The starting design was a 65-residue minibinder directed at a CoA-binding protein from Bacteroidota, and it had no reliably predicted place on the target's surface. All structures and outcomes here were computed, by comparing modelled interfaces, and none was measured.

Target sequence: MNKMTNKVTLVVGASINEIRYSNMAVKLLTNYGHSVYAYAVKIGKIDNIEIMTQWPANGSIDTVTMYVGVQRQFDLYDKIIELKPRRIIFNPGTENTELANILISENIEVVINCSLVMLRGGIY

Starting binder: QPKLKLSKKNMEEIVDIFVEQYKKKEKENPKAAKNMIEDLLEHFKEVQGEKMYKEMTELIKKAIQ

The two are predicted to dock like this:
């Protein structure tokens, strides 16, 4: 296993359904040595990672990886700003220009890419 | 679940990741692993369309051999 520097990651839209990209992402992040917080509207568990309905503490997250659509992101704007991650990754289908512009103005890096591909490519 | 459109290169990487996770599941529970493949292909056909579904199916068959 090729391990990266630990980039503490919040997976927004985590799912227990193993065919969902967010489920695969939790597993791959963990295998690559990243600490993972999994967040969704429903509780659950992926391997040893609990899916939480509570938002993590401000300052605890390096990377947000987004797996929910724009409509569901609306309630997260202030939470992400207050969380102050170093970056957010908008996975395909989750792109949100409004939120991206807000987060850029808050000095949060915005990445439009697939987290799974970034992990495999060594550019996470 | 948001609409997810992938390039062919990205799809190949996703298939590789899925197959790695499938092979782990297969050792633990072969029937559940088979269901994972069937569920993924059905979901992918619905979301990505027939052409990409056929390409995904061929990639998975090749990777599992």
């Amino acid at each position: 296993m090729n391990k990266m520097t630990n980039k503490v990651t919040l997976v927004v839209g985590a799912s227990i359904n193993e065919i969902r990209y967010s489920n695969m992402a939790v597993k791959l992040l963990t295998n690559y040595g990243h600490s993972v917080y999994a967040y969704a509207v429903k509780i659950g568990k992926i391997d040893n990672i609990e899916i939480m309905t509570q938002w993590p503490a401000n300052g605890s997250i390096d990377t947000v990886t987004m797996y929910v659509g724009v409509q569901r992101q609306f309630d997260l704007y202030d939470k992400i700003i207050e969380l102050k991650p170093r970056r957010i990754i908008f996975n395909p289908g989750t792109e949100n220009t409004e939120l991206a512009n807000i987060l850029i103005s808050e000095n949060i890096e915005v990445v439009i890419n697939c987290s799974l591909v970034m992990l495999r490519g060594g550019i996470y | 679940q948001p609409k997810l459109k992938l390039s062919k290169k990205n799809m190949e990487e996703i298939v590789d990741i899925f197959v790695e996770q499938y092979k782990k599941k297969e050792k633990e529970n072969p029937k559940a692993a088979k269901n994972m493949i069937e569920d993924l292909l059905e979901h992918f056909k619905e979301v990505q369309g027939e052409k990409m579904y056929k390409e995904m199916t061929e990639l998975i068959k090749k990777a599992i051999q």

The first trial, L4W/M36R, was predicted to underperform the parent sequence, which at this stage was the starting design. It put a bulky ring in the binder's N-terminal loop and a positive charge in helix 2. Neither version docked convincingly, so no contacts could explain the drop.

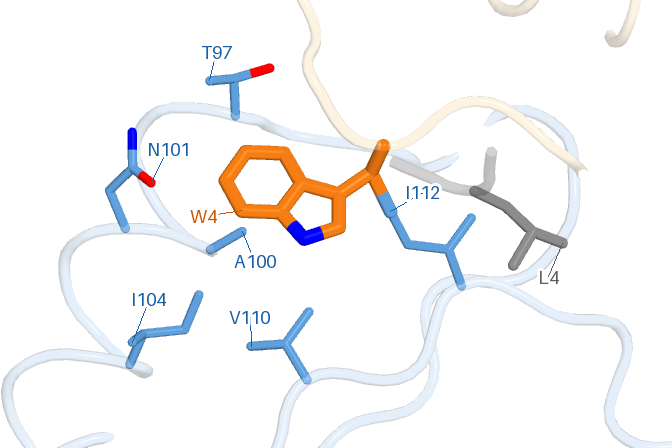
L4W near target T97 and I112, with the old binder overlaid on the new pose, the old side chain gray, the new one orange and target residues blue. Each close-up shows one of several predicted models, with close polar atoms joined by dashes; the text counts only contacts that most of the models share.

L40M came out about neutral toward complex formation in the calculations. It exchanged one helix 2 hydrophobe for a more flexible one of similar size, and the binder's placement stayed uncertain.

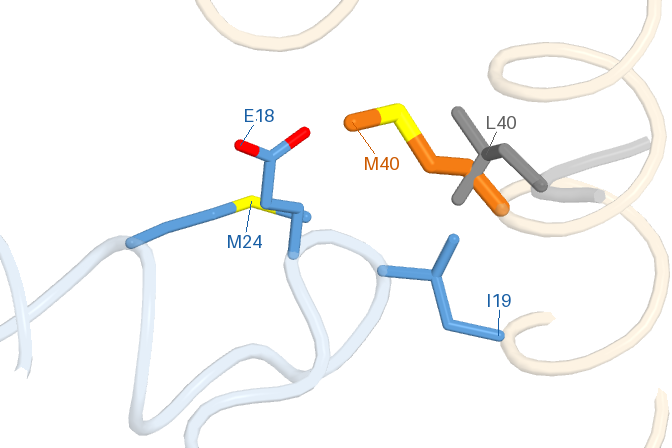
L40M with target E18, I19 and M24.

Incorporating K5M was not expected to alter affinity appreciably. Removing this positive charge from the N-terminal loop still left the binder without a defined site.

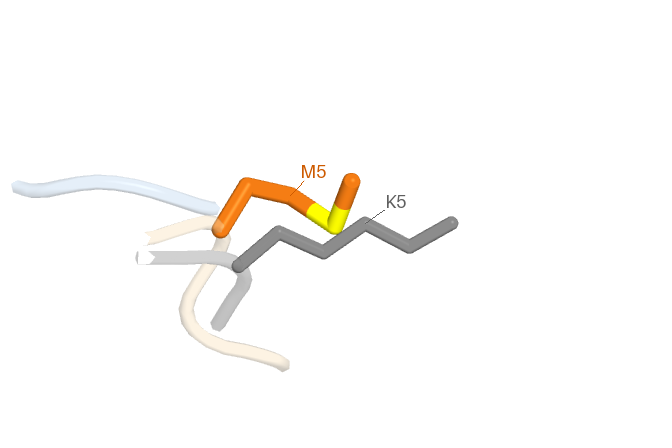
K5M, with no target residue near enough to draw.

The L6G variant was predicted to bind less tightly than the parent sequence. Glycine may have loosened the N-terminal loop, but neither model was dependable enough to show a cause.

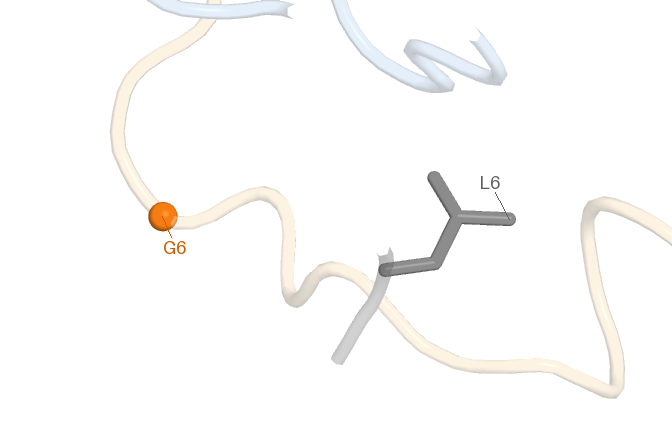
L6G, with the old binder overlaid on the new pose and no target residue nearby.

D16E/E20D made for a less potent binder in the model. It lengthened one acidic side chain on helix 1 and shortened another, preserving the charge. Docking remained unresolved, and the two effects could not be separated.

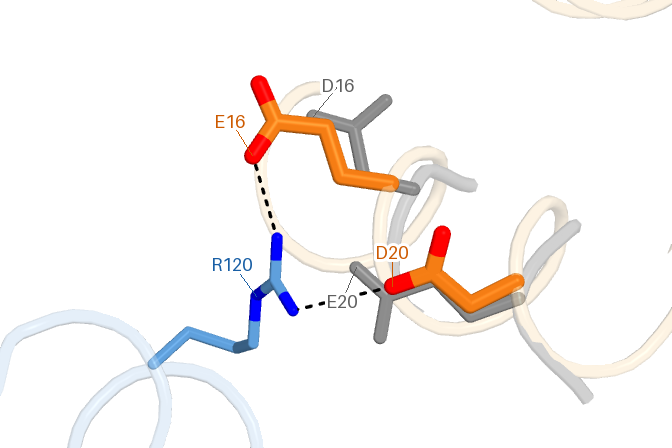
D16E/E20D with target R120.

I14L/I17L outperformed the parent sequence in the prediction and replaced it. The binder now had a credible pose, with both helix 1 leucines against hydrophobic target helices: L14 on target L116 and V117, and L17 on target M24, L28 and L116. Leucine branches farther from the backbone than isoleucine and favors helices more, which may have improved the fit. The credit belonged to the pair.

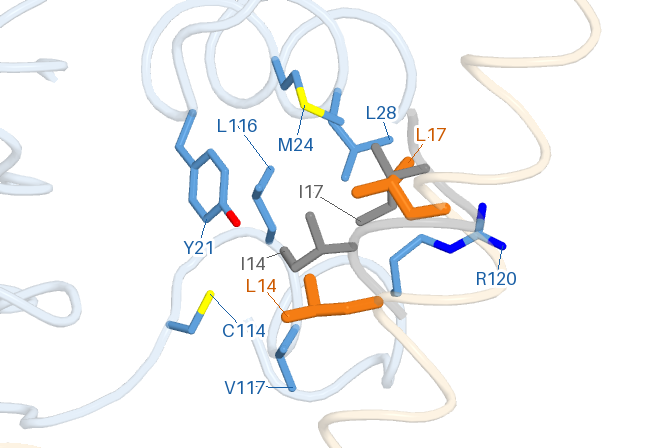
I14L/I17L with target Y21, M24, L28, L116, V117 and R120.

The calculations indicated that D39V/H43I strongly disfavored complex formation. On helix 2, D39 had rested against target I19 and H43 against target Y21, and after the swap the pose became unreliable. Although both partners offer nonpolar surface, two beta-branched residues may have suited this helix poorly. Neither could be blamed individually.

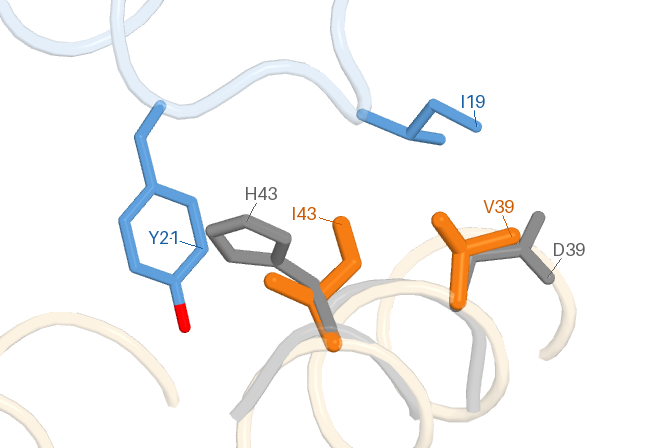
D39V/H43I overlaid on the earlier pose, with target I19 and Y21.

P2K was expected to reduce affinity. The binder's P2 had only grazed target E95 and T97, yet with lysine the model lost its settled placement. Proline's rigidity may have mattered more to this loop than those faint contacts did.

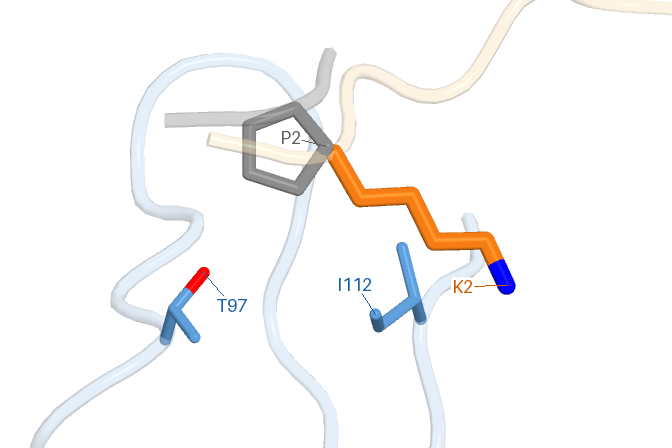
P2K with target T97 and I112.

The L6F variant was predicted to bind far less tightly than the parent sequence. The loop leucine had just brushed target C114, and phenylalanine left the docking uncertain. Since glycine had also fared worse on the starting design, a medium-sized aliphatic side chain seemed to suit this position, though the contacts did not show why.

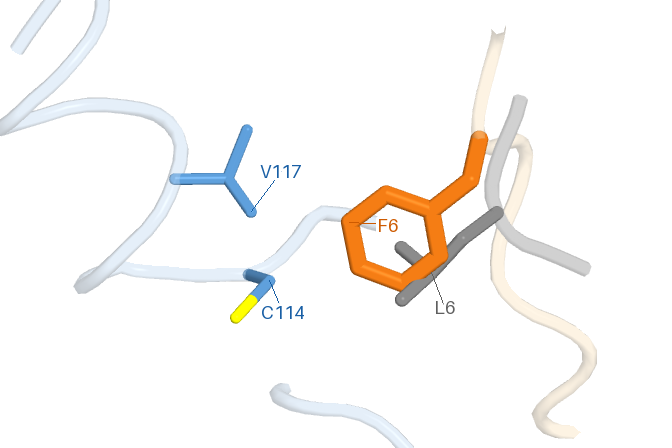
L6F overlaid on the earlier pose, with target C114 and V117.

H43K rendered the binder more potent in the model and was carried forward. Like the histidine, the lysine lay against target Y21, so the gain involved no new partner. Lysine can lay its methylenes along an aromatic ring and bring its charge near the ring face, which might explain the preference.

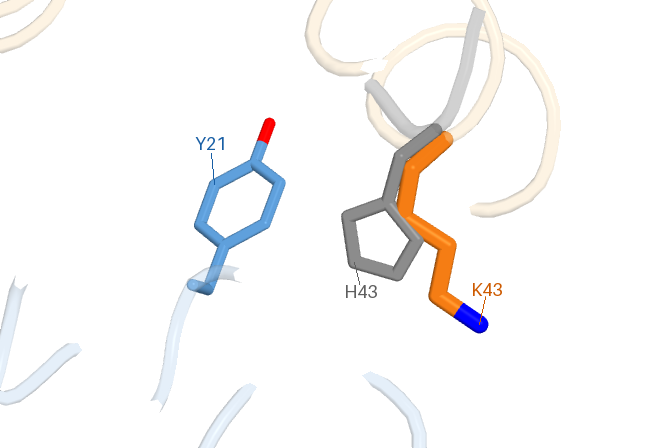
H43K with target Y21.

K25N fell far short of the parent sequence in the prediction. K25, on helix 1, had formed a salt bridge with E18 in a target loop. Asparagine is shorter and uncharged, and losing that pairing was a plausible reason why the binder no longer docked reliably.

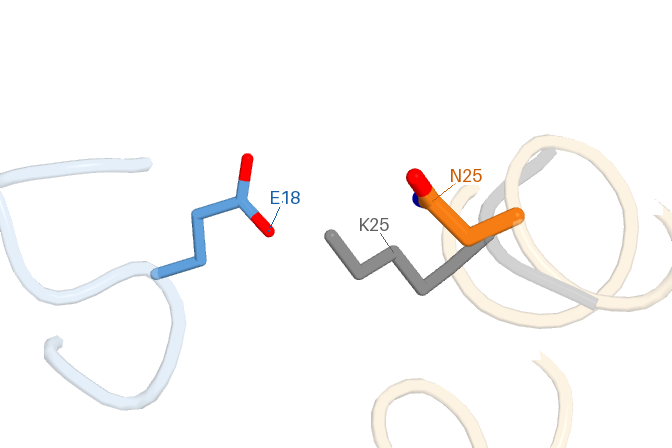
K25N overlaid on the earlier pose, with target E18.

E20K/V47I was calculated to disfavor complex formation heavily. The binder's E20 had made a salt bridge with target R120, while V47 on helix 2 sat against target P92. The variant had no trustworthy pose. Putting a positive charge opposite arginine was an obvious suspect, but the larger isoleucine could also have contributed.

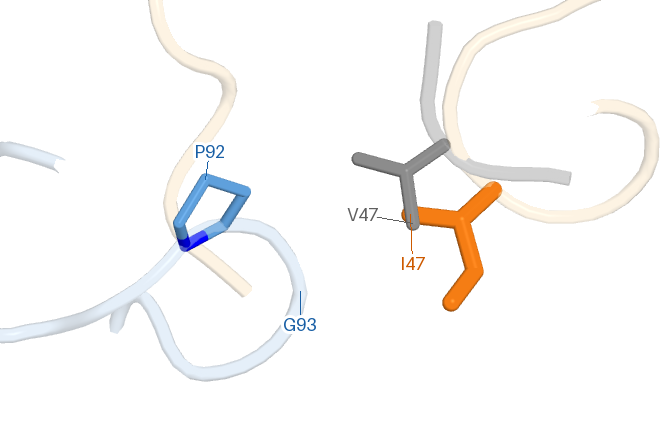
V47I from the E20K/V47I variant, overlaid on the earlier pose with target P92 and G93.

Incorporating D39E/L40A was predicted to reduce affinity. Binder position 39 still touched target I19, and position 40 kept its backbone hydrogen bond to target Y21. Alanine, however, lost the leucine's side-chain packing against target Y21 and M24, and the binder's Q21 also lost touch with that methionine. The thinner packing suggested a cause, although this trial alone could not separate the mutations.

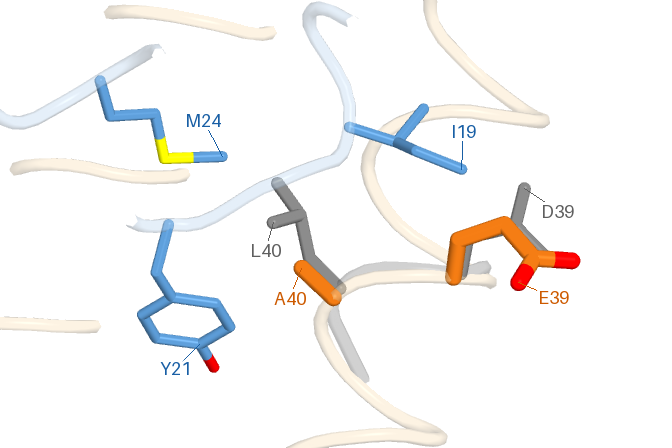
D39E/L40A with target I19, Y21 and M24.

The L14M variant was expected to bind much less tightly than the parent sequence. L14 had nestled against target L116 and V117, whereas methionine gave no dependable placement. Hydrophobicity alone was apparently insufficient, and leucine's compact, branched shape may have fitted better than a flexible chain.

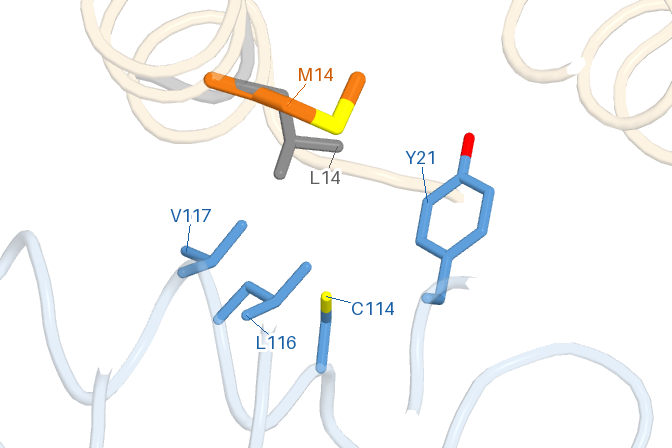
L14M overlaid on the earlier pose, with target Y21, C114, L116 and V117.

E20L left the binder far less potent in the model. It removed the salt bridge to target R120, and the pose became uncertain. This single mutation supported the inference that position 20 needed an acid. The earlier E20D was weak evidence about length, having come with another mutation before the binder had settled.

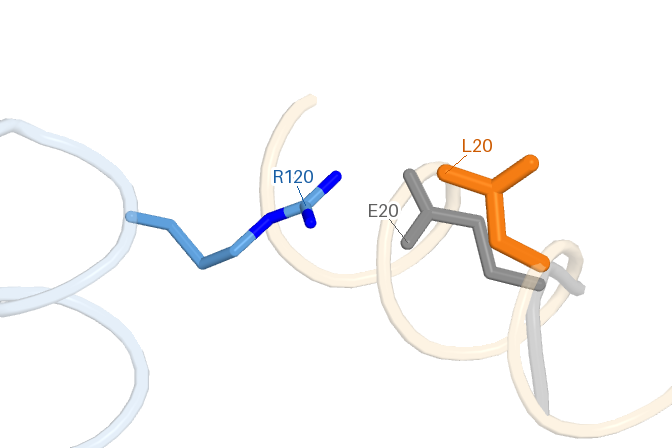
E20L overlaid on the earlier pose, with target R120.

Q21L was predicted to underperform the parent sequence. Both glutamine and leucine at this helix 1 position contacted target M24, so the greasier residue gained no partner. Meanwhile the binder's K43 ended up close to target R20, and repulsion between those positive charges may have accounted for the loss.

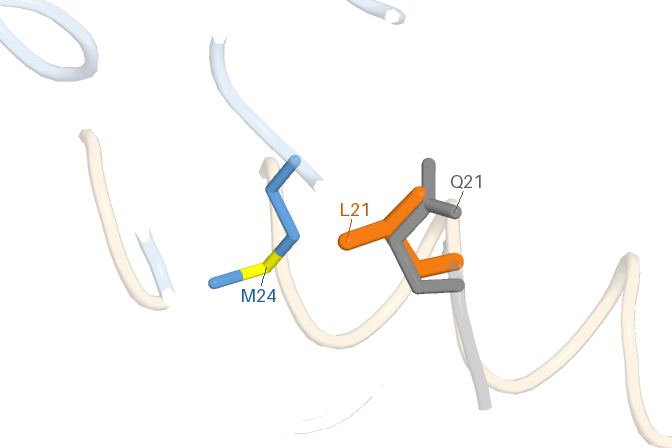
Q21L with target M24.

D39E on its own strongly favored complex formation in the calculations and became part of the parent sequence. Either acid lay against target I19, so the contacts did not explain the size of the gain. Glutamate's extra methylene might cover the isoleucine better, and it is also a better helix former than aspartate. The result pointed to L40A as the liability in D39E/L40A, where it had masked a useful mutation.

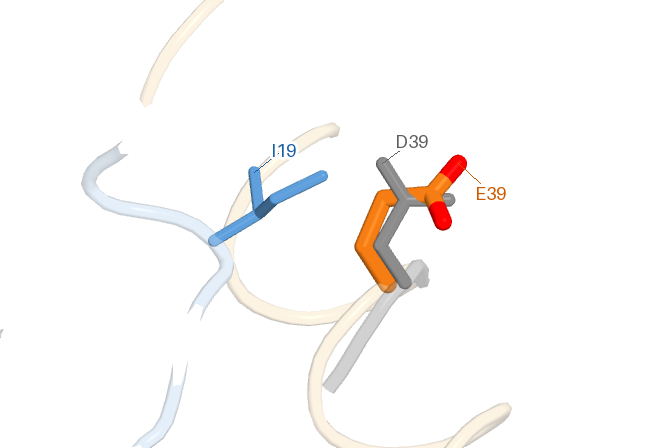
D39E with target I19.

E13I was expected to leave affinity about the same and was not kept. The helix 1 glutamate had skimmed target V117, R120 and G121. Isoleucine sat more firmly against target V117 and R120, and the binder's V47 picked up target G93. Losing a negative charge near the arginine may have offset the added packing.

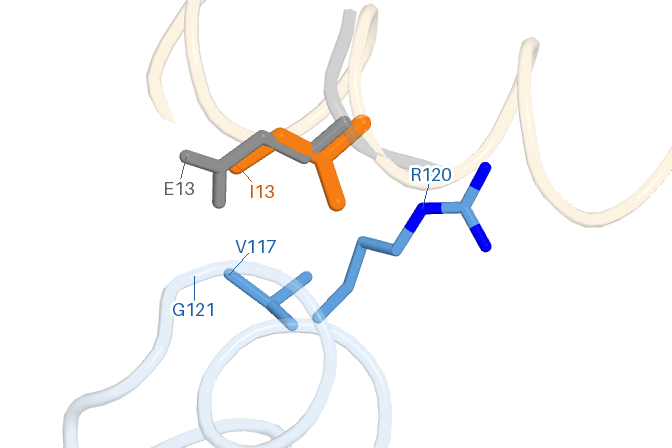
E13I with target V117, R120 and G121.

The L40E variant was predicted to bind far less tightly than the parent sequence. L40 had pressed against target Y21 and M24, with its backbone hydrogen-bonded to the tyrosine, and glutamate left no convincing pose. Burying a charge there was probably costly. With alanine detrimental and methionine neutral, albeit before the pose had settled, the position seemed to need a sizeable hydrophobe.

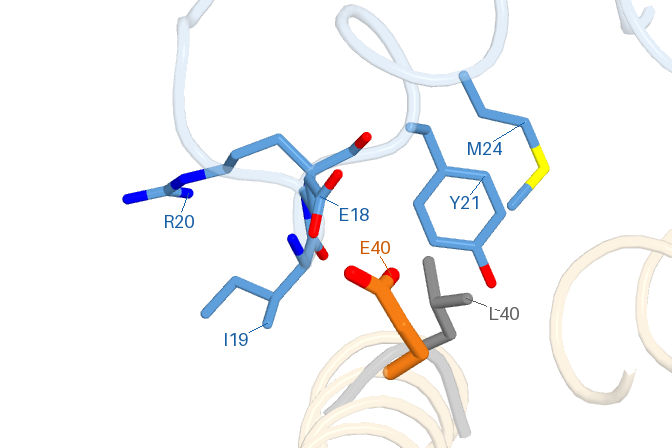
L40E overlaid on the earlier pose, with target E18, I19, R20, Y21 and M24.

The best design overall carried I14L/I17L/D39E/H43K. It was predicted to bind far better than the starting design, with a confidently modelled interface.

Final binder: QPKLKLSKKNMEELVDLFVEQYKKKEKENPKAAKNMIEELLEKFKEVQGEKMYKEMTELIKKAIQ

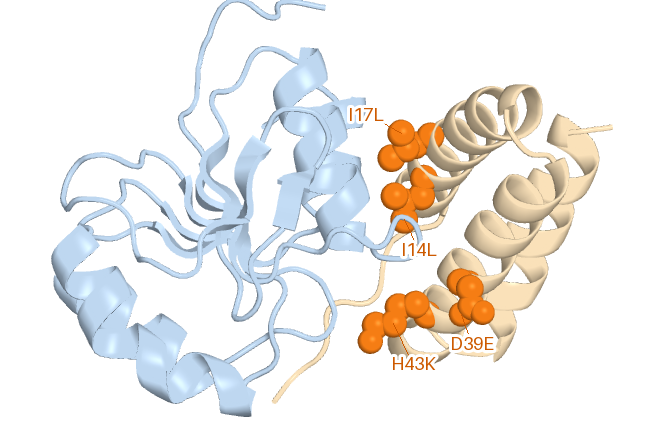
The final complex, with the target pale blue, the binder pale orange and the side chains that differ from the start as orange spheres.

For this target, the predictions favored a hydrophobic center covering target Y21, M24, L28, L116 and V117. Binder L14, L17 and L40 supplied it, along with F18, which was never varied. Shape appeared to count: leucine beat isoleucine at 14 and 17 as a pair, and methionine at 14.

Around that center, the models favored long charged side chains. Binder E20 paired with target R120 and binder K25 with target E18, while binder E39 and K43 lay against target I19 and Y21. Binder Q21 was best left as glutamine beside target M24, and V47 covered target P92. The N-terminal loop added hydrogen bonds from binder Q1 to target T97 and from the L4 backbone to target E95, and it fared best with P2 and L6 retained.

The changes to avoid, by these predictions, were breaking either salt bridge, shrinking or charging binder position 40, and probably crowding a positive charge against target R20. Making the rim greasier, whether at binder 13, 21 or the 39/43 pair, brought no predicted gain.